The target is a DUF3969 family protein from Paenibacillus.

Target sequence: MESKVMFKIILESVNGEQLDQVFEEGNVKYLQQNEDKFEMLGELSTCSYDVYSSKDMDMLILELVRLKEMPLDSNEIKHIEEIISLADKCKNIENIRLIITPF

Starting minibinder: SRERMRLILFFDEDPDDIEKIIKNGILIIYDRETGTQRDFNLKDLPEEVAKNVIESYKEQLAAQ

In silico complex, binder last:
């Protein structure tokens, strides 16, 4: 059964201005991972507000690339690529942050 | 990460009355690094998300 709970991935300036956002219904199913295989994706929670800076982006991108090796459909892969695009922006632009939260 | 953001749930209802907590509860997200906060009315969140927040809060209390 698909859930209405989904992670929003938000690119935001340190002043709180939202610059971009992606989300996809059902993304919790594949983005939320076990801590034994994924450090950052294993910390995701449907009751948290996770904030990341440019220093975190290399690991996040690496984990998302690994995640694409799992048996995912084309829409799920496309969504992961959108998240990688946001993470790449966060890596290369100062004073912005990436937020992952269901709120 | 987890240590940077503090989640605080405010409600004045019986902790077992989940529907009233969702209706009236306020989730506060405090950013320890910047000293800023954001508030969410639980009623404005998807119901399953609000329930997960309440369950997480109860688990925090039980662990004290």
């Amino acid at each position: 059964m698909e859930s209405k709970v989904m992670f929003k991935i938000i690119l935001e300036s340190v002043n709180g201005e939202q610059l971009d956002q992606v989300f996809e219904e059902g993304n919790v199913k594949y983005l939320q991972q076990n801590e034994d295989k994924f450090e950052m994706l294993g910390e995701l929670s449907t009751c948290s507000y996770d904030v990341y800076s440019s220093k975190d982006m290399d690991m996040l991108i690496l984990e998302l690339v690994r995640l694409k090796e799992m048996p995912l459909d084309s829409n799920e892969i496309k969504h992961i690529e959108e998240i990688i695009s946001l993470a790449d922006k966060c890596k290369n632009i100062e004073n912005i942050r990436l937020i992952i939260t269901p709120f | 990460s987890r240590e940077r953001m503090r989640l605080i749930l405010f409600f004045d209802e019986d902790p077992d009355d989940i529907e009233k907590i969702i209706k009236n509860g306020i989730l506060i997200i405090y950013d320890r690094e910047t000293g800023t906060q954001r508030d969410f009315n639980l009623k404005d969140l998807p119901e399953e998300v609000a329930k997960n927040v309440i369950e997480s809060y109860k688990e925090q209390l039980a662990a004290q």

All structures and binding outcomes described here are computed predictions, not measurements.

## Candidate 1

The binder receives Asp31His/Phe40His/Asn52Gly/Val53Glu. Asp31 forms a salt bridge with target Arg97, Phe40 rests on Tyr49 and Phe103, Asn52 hydrogen-bonds to Thr46, and Val53 touches Cys47 and Phe103.

With these mutations in place, predicted binding falls sharply, and no reliable bound arrangement emerges. Removing a charge pair while making two hydrophobic contacts polar is probably too much at once. The starting design remains the template, the best design so far.

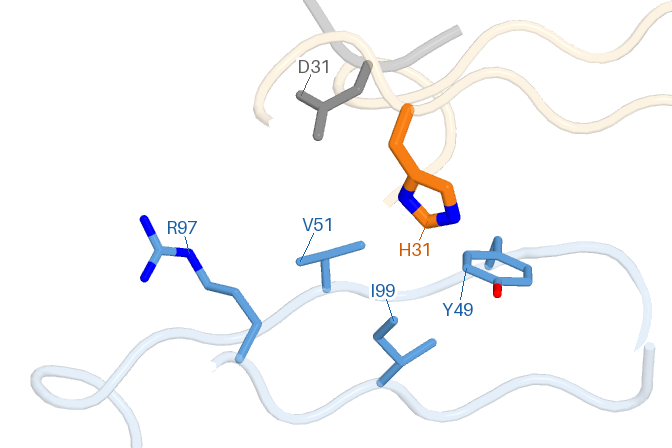
Asp31His near target Tyr49, Val51, Arg97 and Ile99, with the old side chain gray, the new one orange and target residues blue. Only one of the repeated predictions is pictured each time, with dashes for its possible hydrogen bonds; the text counts only contacts that most of the models share.

## Candidate 2

In Glu3Ile/Arg6Glu/Leu7Pro/Asn41Gln, only Leu7 has a steady contact beforehand, with target Phe103.

The predicted outcome is better engagement, and this candidate becomes the template. Pro7 keeps the Phe103 contact, while Glu6 and Gln41 make none. Ile3 pairs its backbone with target Val51, binder Ser1 bonds to target Asp56, and binder Arg2 settles against Asp50 and Tyr52. Isoleucine favors β-strands and may help align the binder's first strand with the target's, though no mutation is tested alone.

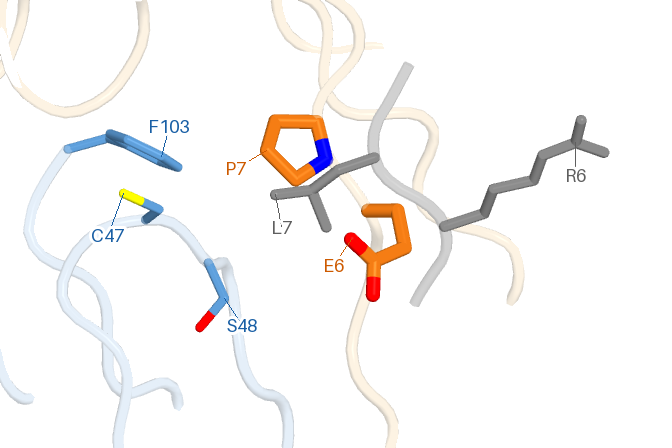
Leu7Pro and Arg6Glu with target Cys47, Ser48 and Phe103.

## Candidate 3

The mutations are Arg4Asn/Leu27Met/Asp31Glu/Thr34Ile. Arg4 hydrogen-bonds to target Ser48 and the Glu43 backbone and forms a salt bridge with Asp50. Leu27 touches target Phe103, Asp31 pairs with Arg97, and Thr34 meets Val14.

Predicted affinity declines from that of the template, which is kept. Met27 and Glu31 preserve their contacts, but Ile34 only grazes the target. Asn4 bonds to target Ser48 and Asp50 without offering a charge, and binder Glu33 loses its salt bridge to Arg97. Weaker charge pairing may contribute.

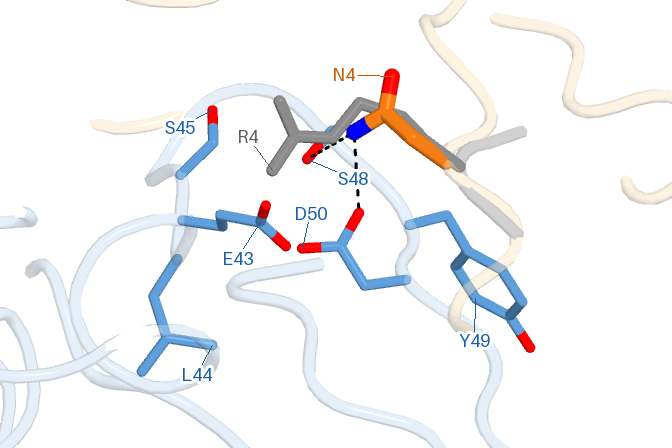
Arg4Asn beside target Glu43, Ser48, Tyr49 and Asp50.

## Candidate 4

Next comes Ile3Thr/Asp31Tyr/Glu33Asp/Leu45Met. Ile3 pairs with the backbone of target Val51, Asp31 and Glu33 both bridge to Arg97, and Leu45 touches Phe103.

Modelled binding falls with this set, so it is dropped. Thr3, Asp33 and Met45 retain those interactions, but Tyr31 merely lies against Arg97. That lost salt bridge is one plausible cause; another is that binder Ser1 and Arg2 give up the contacts gained in candidate 2.

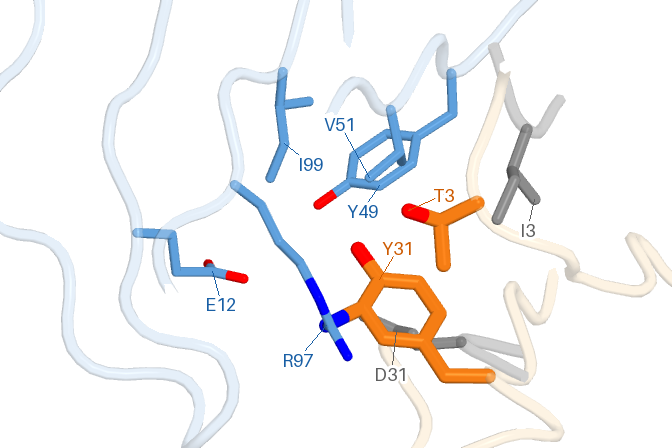
Asp31Tyr and Ile3Thr with target Glu12, Tyr49, Val51 and Arg97.

## Candidate 5

Ile3Val/Met5Leu/Ser56Asp alters the binder's first strand and second helix. Ile3 and Met5 pair with the backbones of target Val51 and Tyr49, respectively, and Met5 also packs against both residues. Ser56 only brushes target Cys47.

The computed result is improved engagement, making this the new template. Val3 and Leu5 preserve the strand pairing and packing, while binder Asp56 and Val53 now rest on target Cys47. A better seated helix, or the lower flexibility of leucine compared with methionine, could account for the gain.

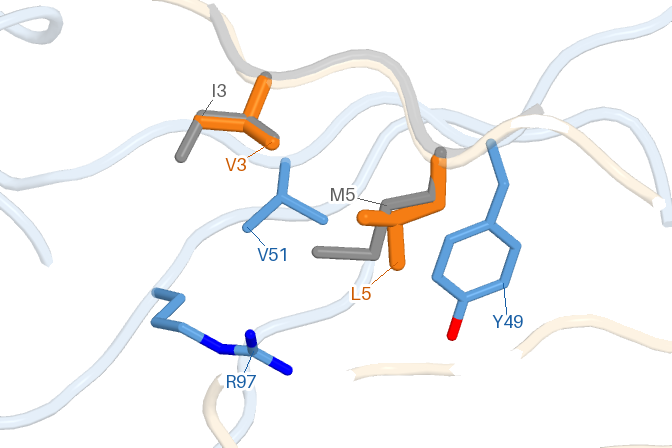
Met5Leu and Ile3Val with target Tyr49, Val51 and Arg97.

## Candidate 6

Arg4Asn now appears alone. Arg4 reaches the backbone of target Glu43, lies against Ser48 and forms a salt bridge with Asp50.

Affinity is predicted to drop below the template's, and Arg4 stays. Asn4 makes only glancing contact with target Ser48, Tyr49 and Asp50. This acidic patch appears to need the reach and positive charge of arginine, which may also explain part of the loss in candidate 3.

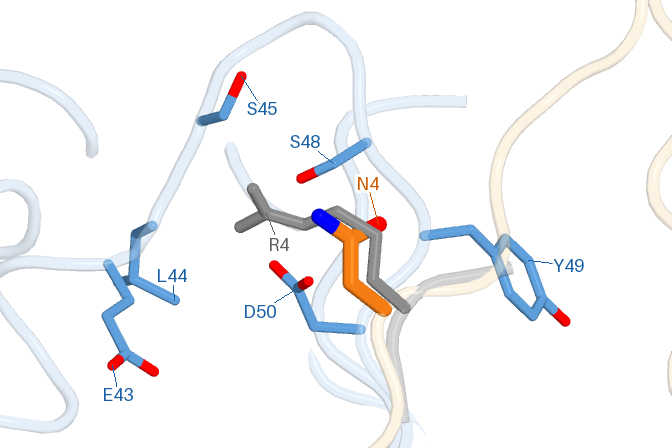
Arg4Asn with target Glu43, Ser48, Tyr49 and Asp50.

## Candidate 7

This candidate carries Arg2Ser/Phe40Leu/Glu48Tyr. Arg2 forms a salt bridge with target Glu43 and lies along Asp50 and Tyr52. Phe40 touches target Phe103, and Glu48 touches Val5.

With these changes, predicted binding falls steeply, and the template stands. Ser2 retains only Tyr52, Leu40 still meets Phe103, and Tyr48 adds target Glu2. Binder Val49 and Val53 also slip off target Val5 and Cys47. Both the missing positive charge and looser helix packing are likely contributors.

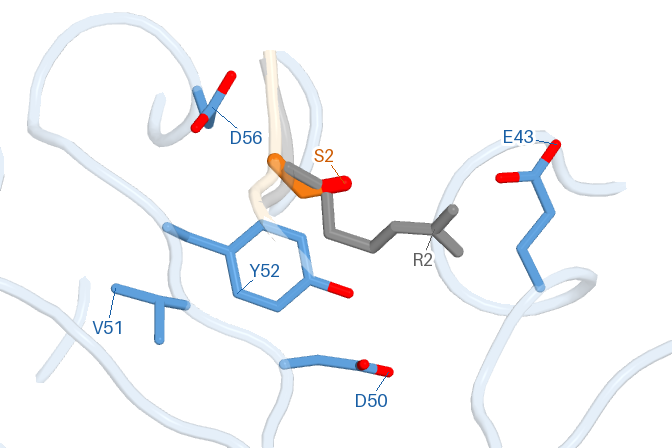
Arg2Ser near target Glu43, Asp50 and Tyr52.

## Candidate 8

Asp31Trp replaces an aspartate that pairs with target Arg97 but also lies near the like-charged Glu12.

The predicted effect on engagement is a loss, so Asp31 is retained. Trp31 packs against target Val51 and Arg97, while binder Thr34 leaves target Val14 and Asn15. The new packing apparently cannot repay a broken salt bridge and a disturbed neighboring loop.

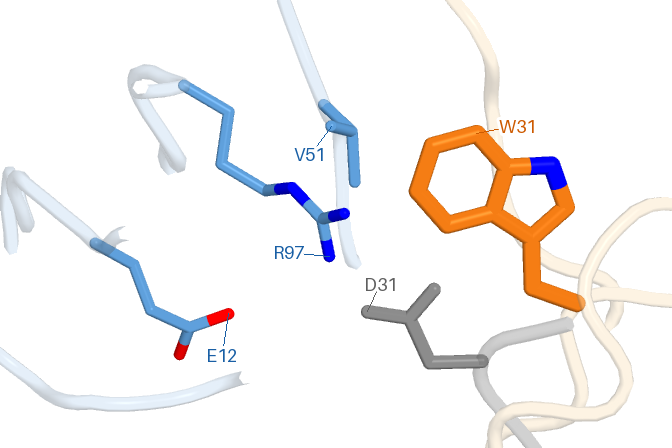
Asp31Trp with target Glu12, Val51 and Arg97.

## Candidate 9

In Ser1Leu/Arg2His/Glu48Arg, Ser1 starts with a backbone hydrogen bond to target Asp56, Arg2 with its salt bridge to Glu43, and Glu48 against Val5.

Computed affinity declines relative to the template, and the set is discarded. Leu1 loses the hydrogen bond. His2 bonds to target Asp50 and still touches Tyr52, but no longer pairs with Glu43. Arg48 gains a salt bridge to target Glu2, which seemingly fails to offset the losses at the binder's N-terminus.

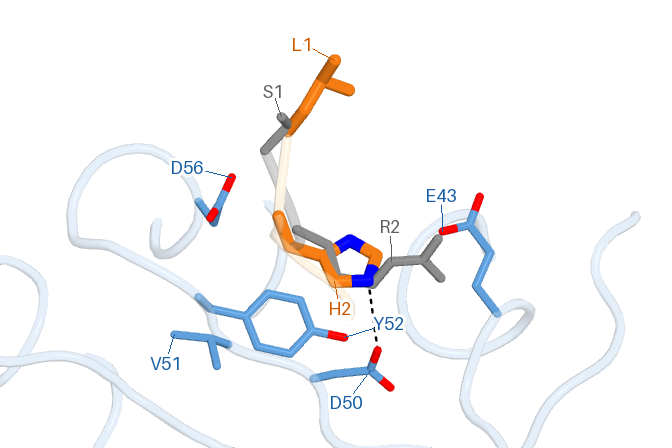
Arg2His and Ser1Leu with target Glu43, Asp50, Tyr52 and Asp56.

## Candidate 10

Leu27Ala shortens a side chain on the binder's third strand that touches target Phe103.

With Ala27 in place, predicted binding rises, and the mutation enters the template. Alanine makes no steady target contact, but binder Pro7 now meets Phe103, and binder Arg38 and Phe40 pack against target Tyr49. Removing bulk may let the surrounding residues close more snugly around these two rings.

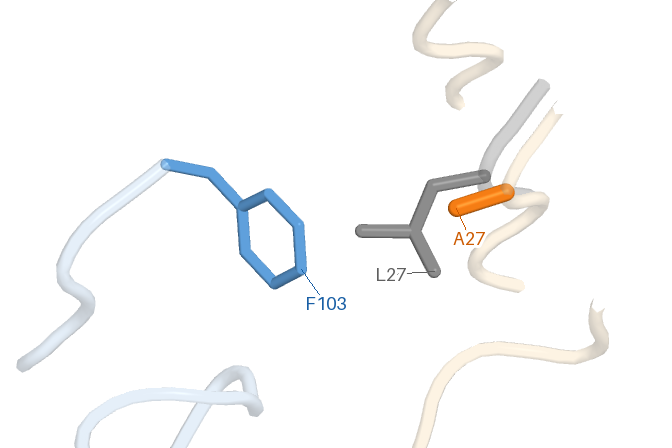
Leu27Ala beside target Phe103.

## Candidate 11

The mutations are Leu5Ala/Pro7Ala/Phe40Tyr. Leu5 pairs with the backbone of target Tyr49 and packs against Tyr49 and Val51. Pro7 touches target Ser48 and Phe103, and Phe40 spans Tyr49 and Phe103.

The modelled outcome is a large loss of engagement, leaving the template unchanged. Neither alanine holds a steady contact, and Tyr40 keeps only Phe103. Binder Ser1 takes over backbone pairing with target Val51, suggesting that the strand slips when its hydrophobic anchors shrink.

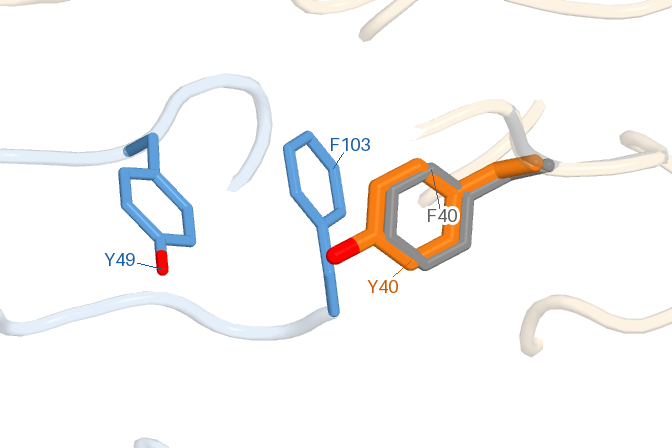
Phe40Tyr with target Tyr49 and Phe103.

## Candidate 12

Ser1Asn/Thr34His changes two loop residues. Ser1 bonds through its backbone to target Asp56, and Thr34 nestles against Val14, Asn15 and Gly16.

Predicted affinity drops far below the template's, and neither mutation is kept. Asn1 scarcely reaches target Asp56. His34 keeps Val14 and hydrogen-bonds to Arg97, while binder Glu33 loses its salt bridge to that arginine. The larger ring may compete with Glu33, although the change at position 1 could also matter.

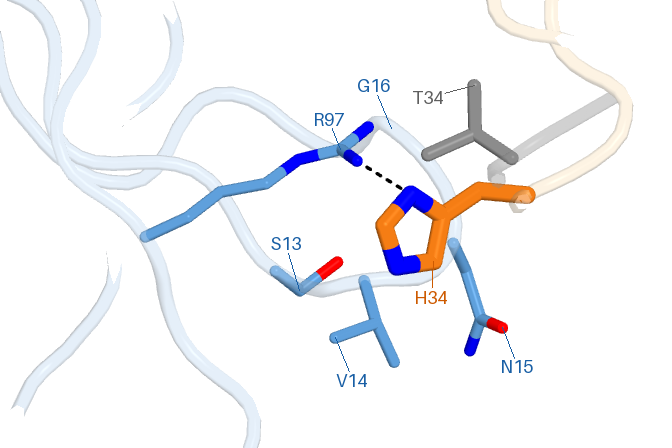
Thr34His with target Val14, Asn15, Gly16 and Arg97.

## Candidate 13

Next is Asp31Glu/Glu33Asp/Leu45Arg/Asn52Tyr. Asp31 and Glu33 pair with target Arg97, Leu45 rests on Phe103, and Asn52 hydrogen-bonds to Thr46.

Binding is predicted to fall markedly, so the template stays. Glu31 keeps its salt bridge, but Asp33 loses contact and Arg45 hardly meets Phe103. Tyr52 trades the hydrogen bond for packing against target Thr46 and Cys47, and binder Thr34 leaves the target loop. With several sites weakened, no single mutation can be blamed.

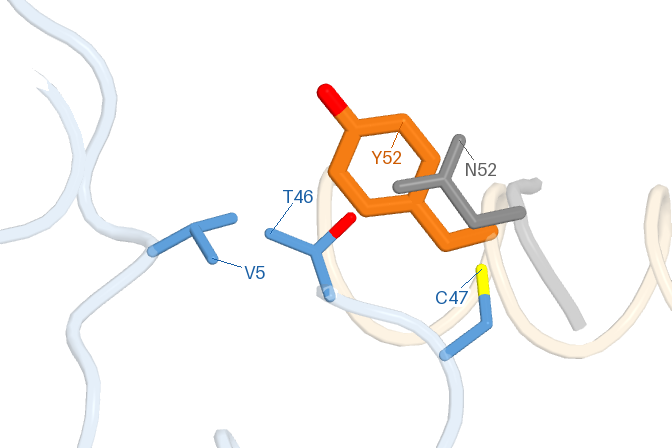
Asn52Tyr with target Val5, Thr46 and Cys47.

## Candidate 14

Pro7Phe replaces the proline just after the binder's first strand, which touches target Ser48 and Phe103.

The computed consequence for engagement is a large loss, and Pro7 remains. Phe7 loses both contacts and only skims target Cys47, while binder Arg4 loses its hydrogen bond to Ser48. The site probably suits a compact residue, and proline may also fix the shape of the loop.

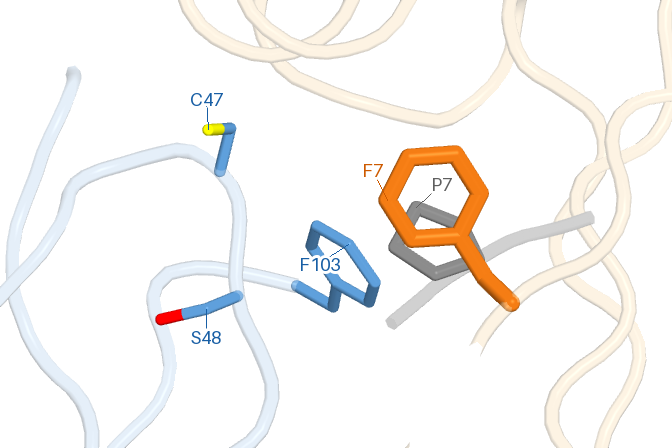
Pro7Phe near target Cys47, Ser48 and Phe103.

## Candidate 15

Leu9Val/Ile18Val trims residues in the binder's second strand and first helix. Neither has a steady target contact.

Predicted affinity improves on the template's, and both valines are carried forward. They make no steady contact either, so the interface does not explain the gain. A change in the binder's internal packing is possible.

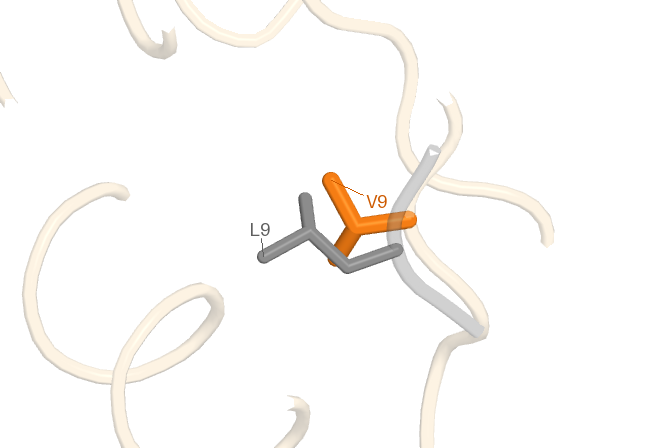
Leu9Val, with no target residue close enough to be drawn.

## Candidate 16

In Leu5Met/Pro7Met/Asn52Lys, Leu5 begins against target Tyr49 and Val51, Pro7 against Phe103, and Asn52 hydrogen-bonded to Thr46.

With this trio in place, modelled binding falls, and the template is retained. Both methionines preserve the contacts of the residues they replace, whereas Lys52 gives up Thr46 and lies against target Cys47. The lost hydrogen bond or the greater flexibility of all three residues may be responsible.

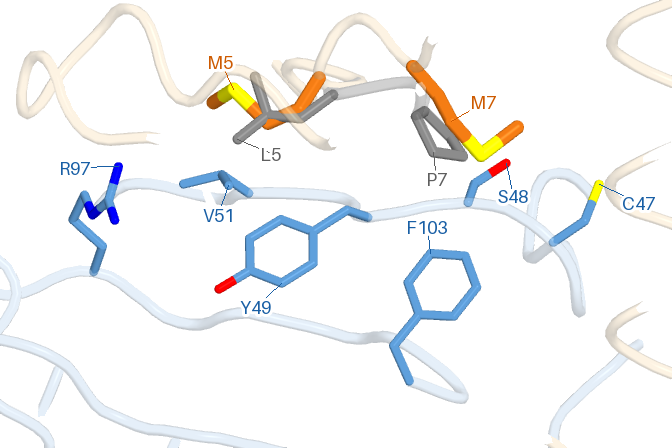
Leu5Met and Pro7Met with target Ser48, Tyr49, Val51 and Phe103.

## Candidate 17

Gln37Tyr changes a residue on the binder's fourth strand that has no steady target contact.

The predicted result is poorer engagement, so Gln37 stays. Tyr37 does not engage the target either, and the contacts offer no explanation.

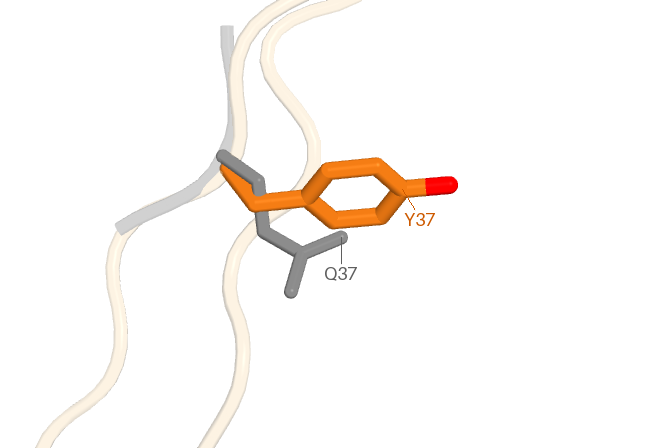
Gln37Tyr, with no target residue near enough to be shown.

## Candidate 18

The mutations are Arg4Ser/Thr34Tyr/Glu48Phe. Arg4 engages target Glu43, Ser48 and Asp50, and Thr34 touches Val14, Asn15 and Gly16. Glu48 hydrogen-bonds to target Ser3 and rests on Val5.

Expected affinity declines sharply from the template's, and the candidate is set aside. Ser4 bonds to target Ser48 and Asp50 but cannot form a salt bridge. Tyr34 exchanges Asn15 and Gly16 for Arg97, and Phe48 exchanges its hydrogen bond for wider packing. As with Arg4Asn, the missing charge probably contributes.

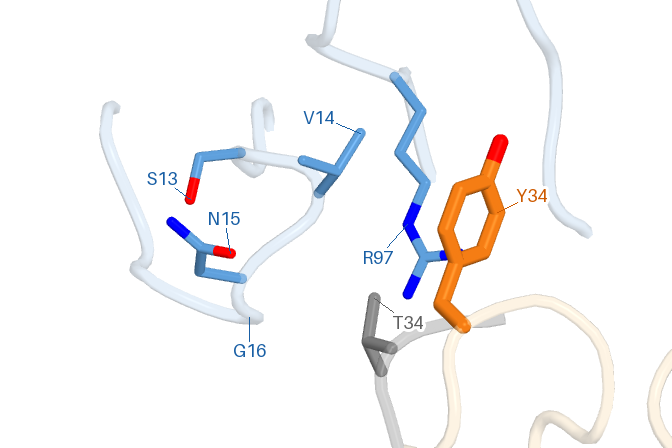
Thr34Tyr with target Val14, Asn15, Gly16 and Arg97.

## Candidate 19

Leu45Tyr enlarges a binder loop residue that rests on target Phe103.

With Tyr45 in place, predicted binding falls, and Leu45 is kept. Tyrosine still touches Phe103, but binder Phe40 loses its contact with target Tyr49. The larger ring may crowd the hydrophobic cluster.

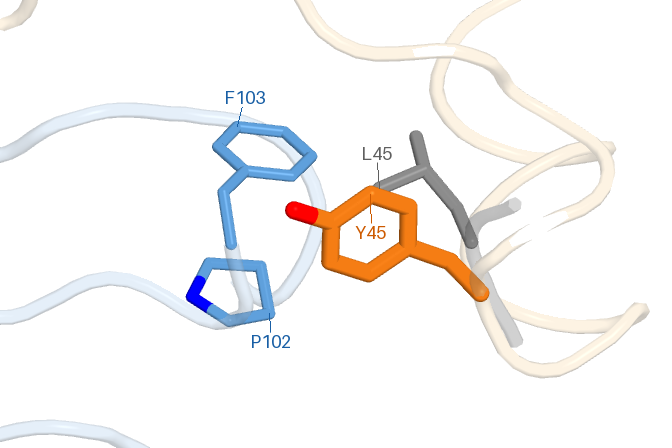
Leu45Tyr with target Pro102 and Phe103.

## What the target wants

The best design is candidate 15, which carries Glu3Val/Met5Leu/Arg6Glu/Leu7Pro/Leu9Val/Ile18Val/Leu27Ala/Asn41Gln/Ser56Asp. It is predicted to bind far better than the starting design, with a confidently modelled interface.

Final sequence: SRVRLEPIVFFDEDPDDVEKIIKNGIAIIYDRETGTQRDFQLKDLPEEVAKNVIEDYKEQLAAQ

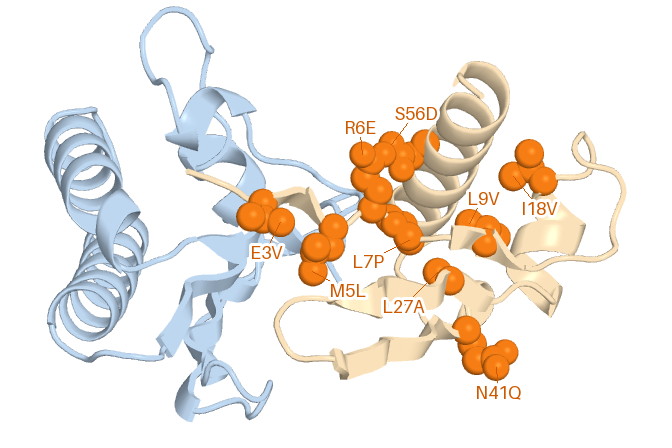
The final complex, with the target pale blue, the binder pale orange and side chains that differ from the start as orange spheres.

The predictions favor a binder strand that pairs with target Tyr49 and Val51, with a β-branched hydrophobic residue at position 3 and leucine at 5, followed by proline at 7. Target Tyr49 and Phe103 are covered by a cluster of binder Leu5, Pro7, Ile29, Phe40, Leu45 and Val53. Fit seems to matter more than size here: alanine is preferred to leucine at 27, while aromatic rings at 7 or 45 lower predicted binding.

Around this cluster, the predictions favor complementary charges. Binder Arg2 and Arg4 meet target Glu43 and Asp50, Asp31 and Glu33 meet Arg97, and Arg38 meets Glu12. Single mutations support Arg4 and Asp31 most directly. The favored design also keeps Ser1, a small Thr34 against the target loop at Val14, and hydrogen bonds from Glu48 and Asn52 to target Ser3 and Thr46, although these positions are changed only in combination.

The changes to avoid, according to the predictions, are trading those salt bridges for neutral contacts, stripping the strand of its hydrophobic anchors, and adding bulky aromatics where compact residues already fit.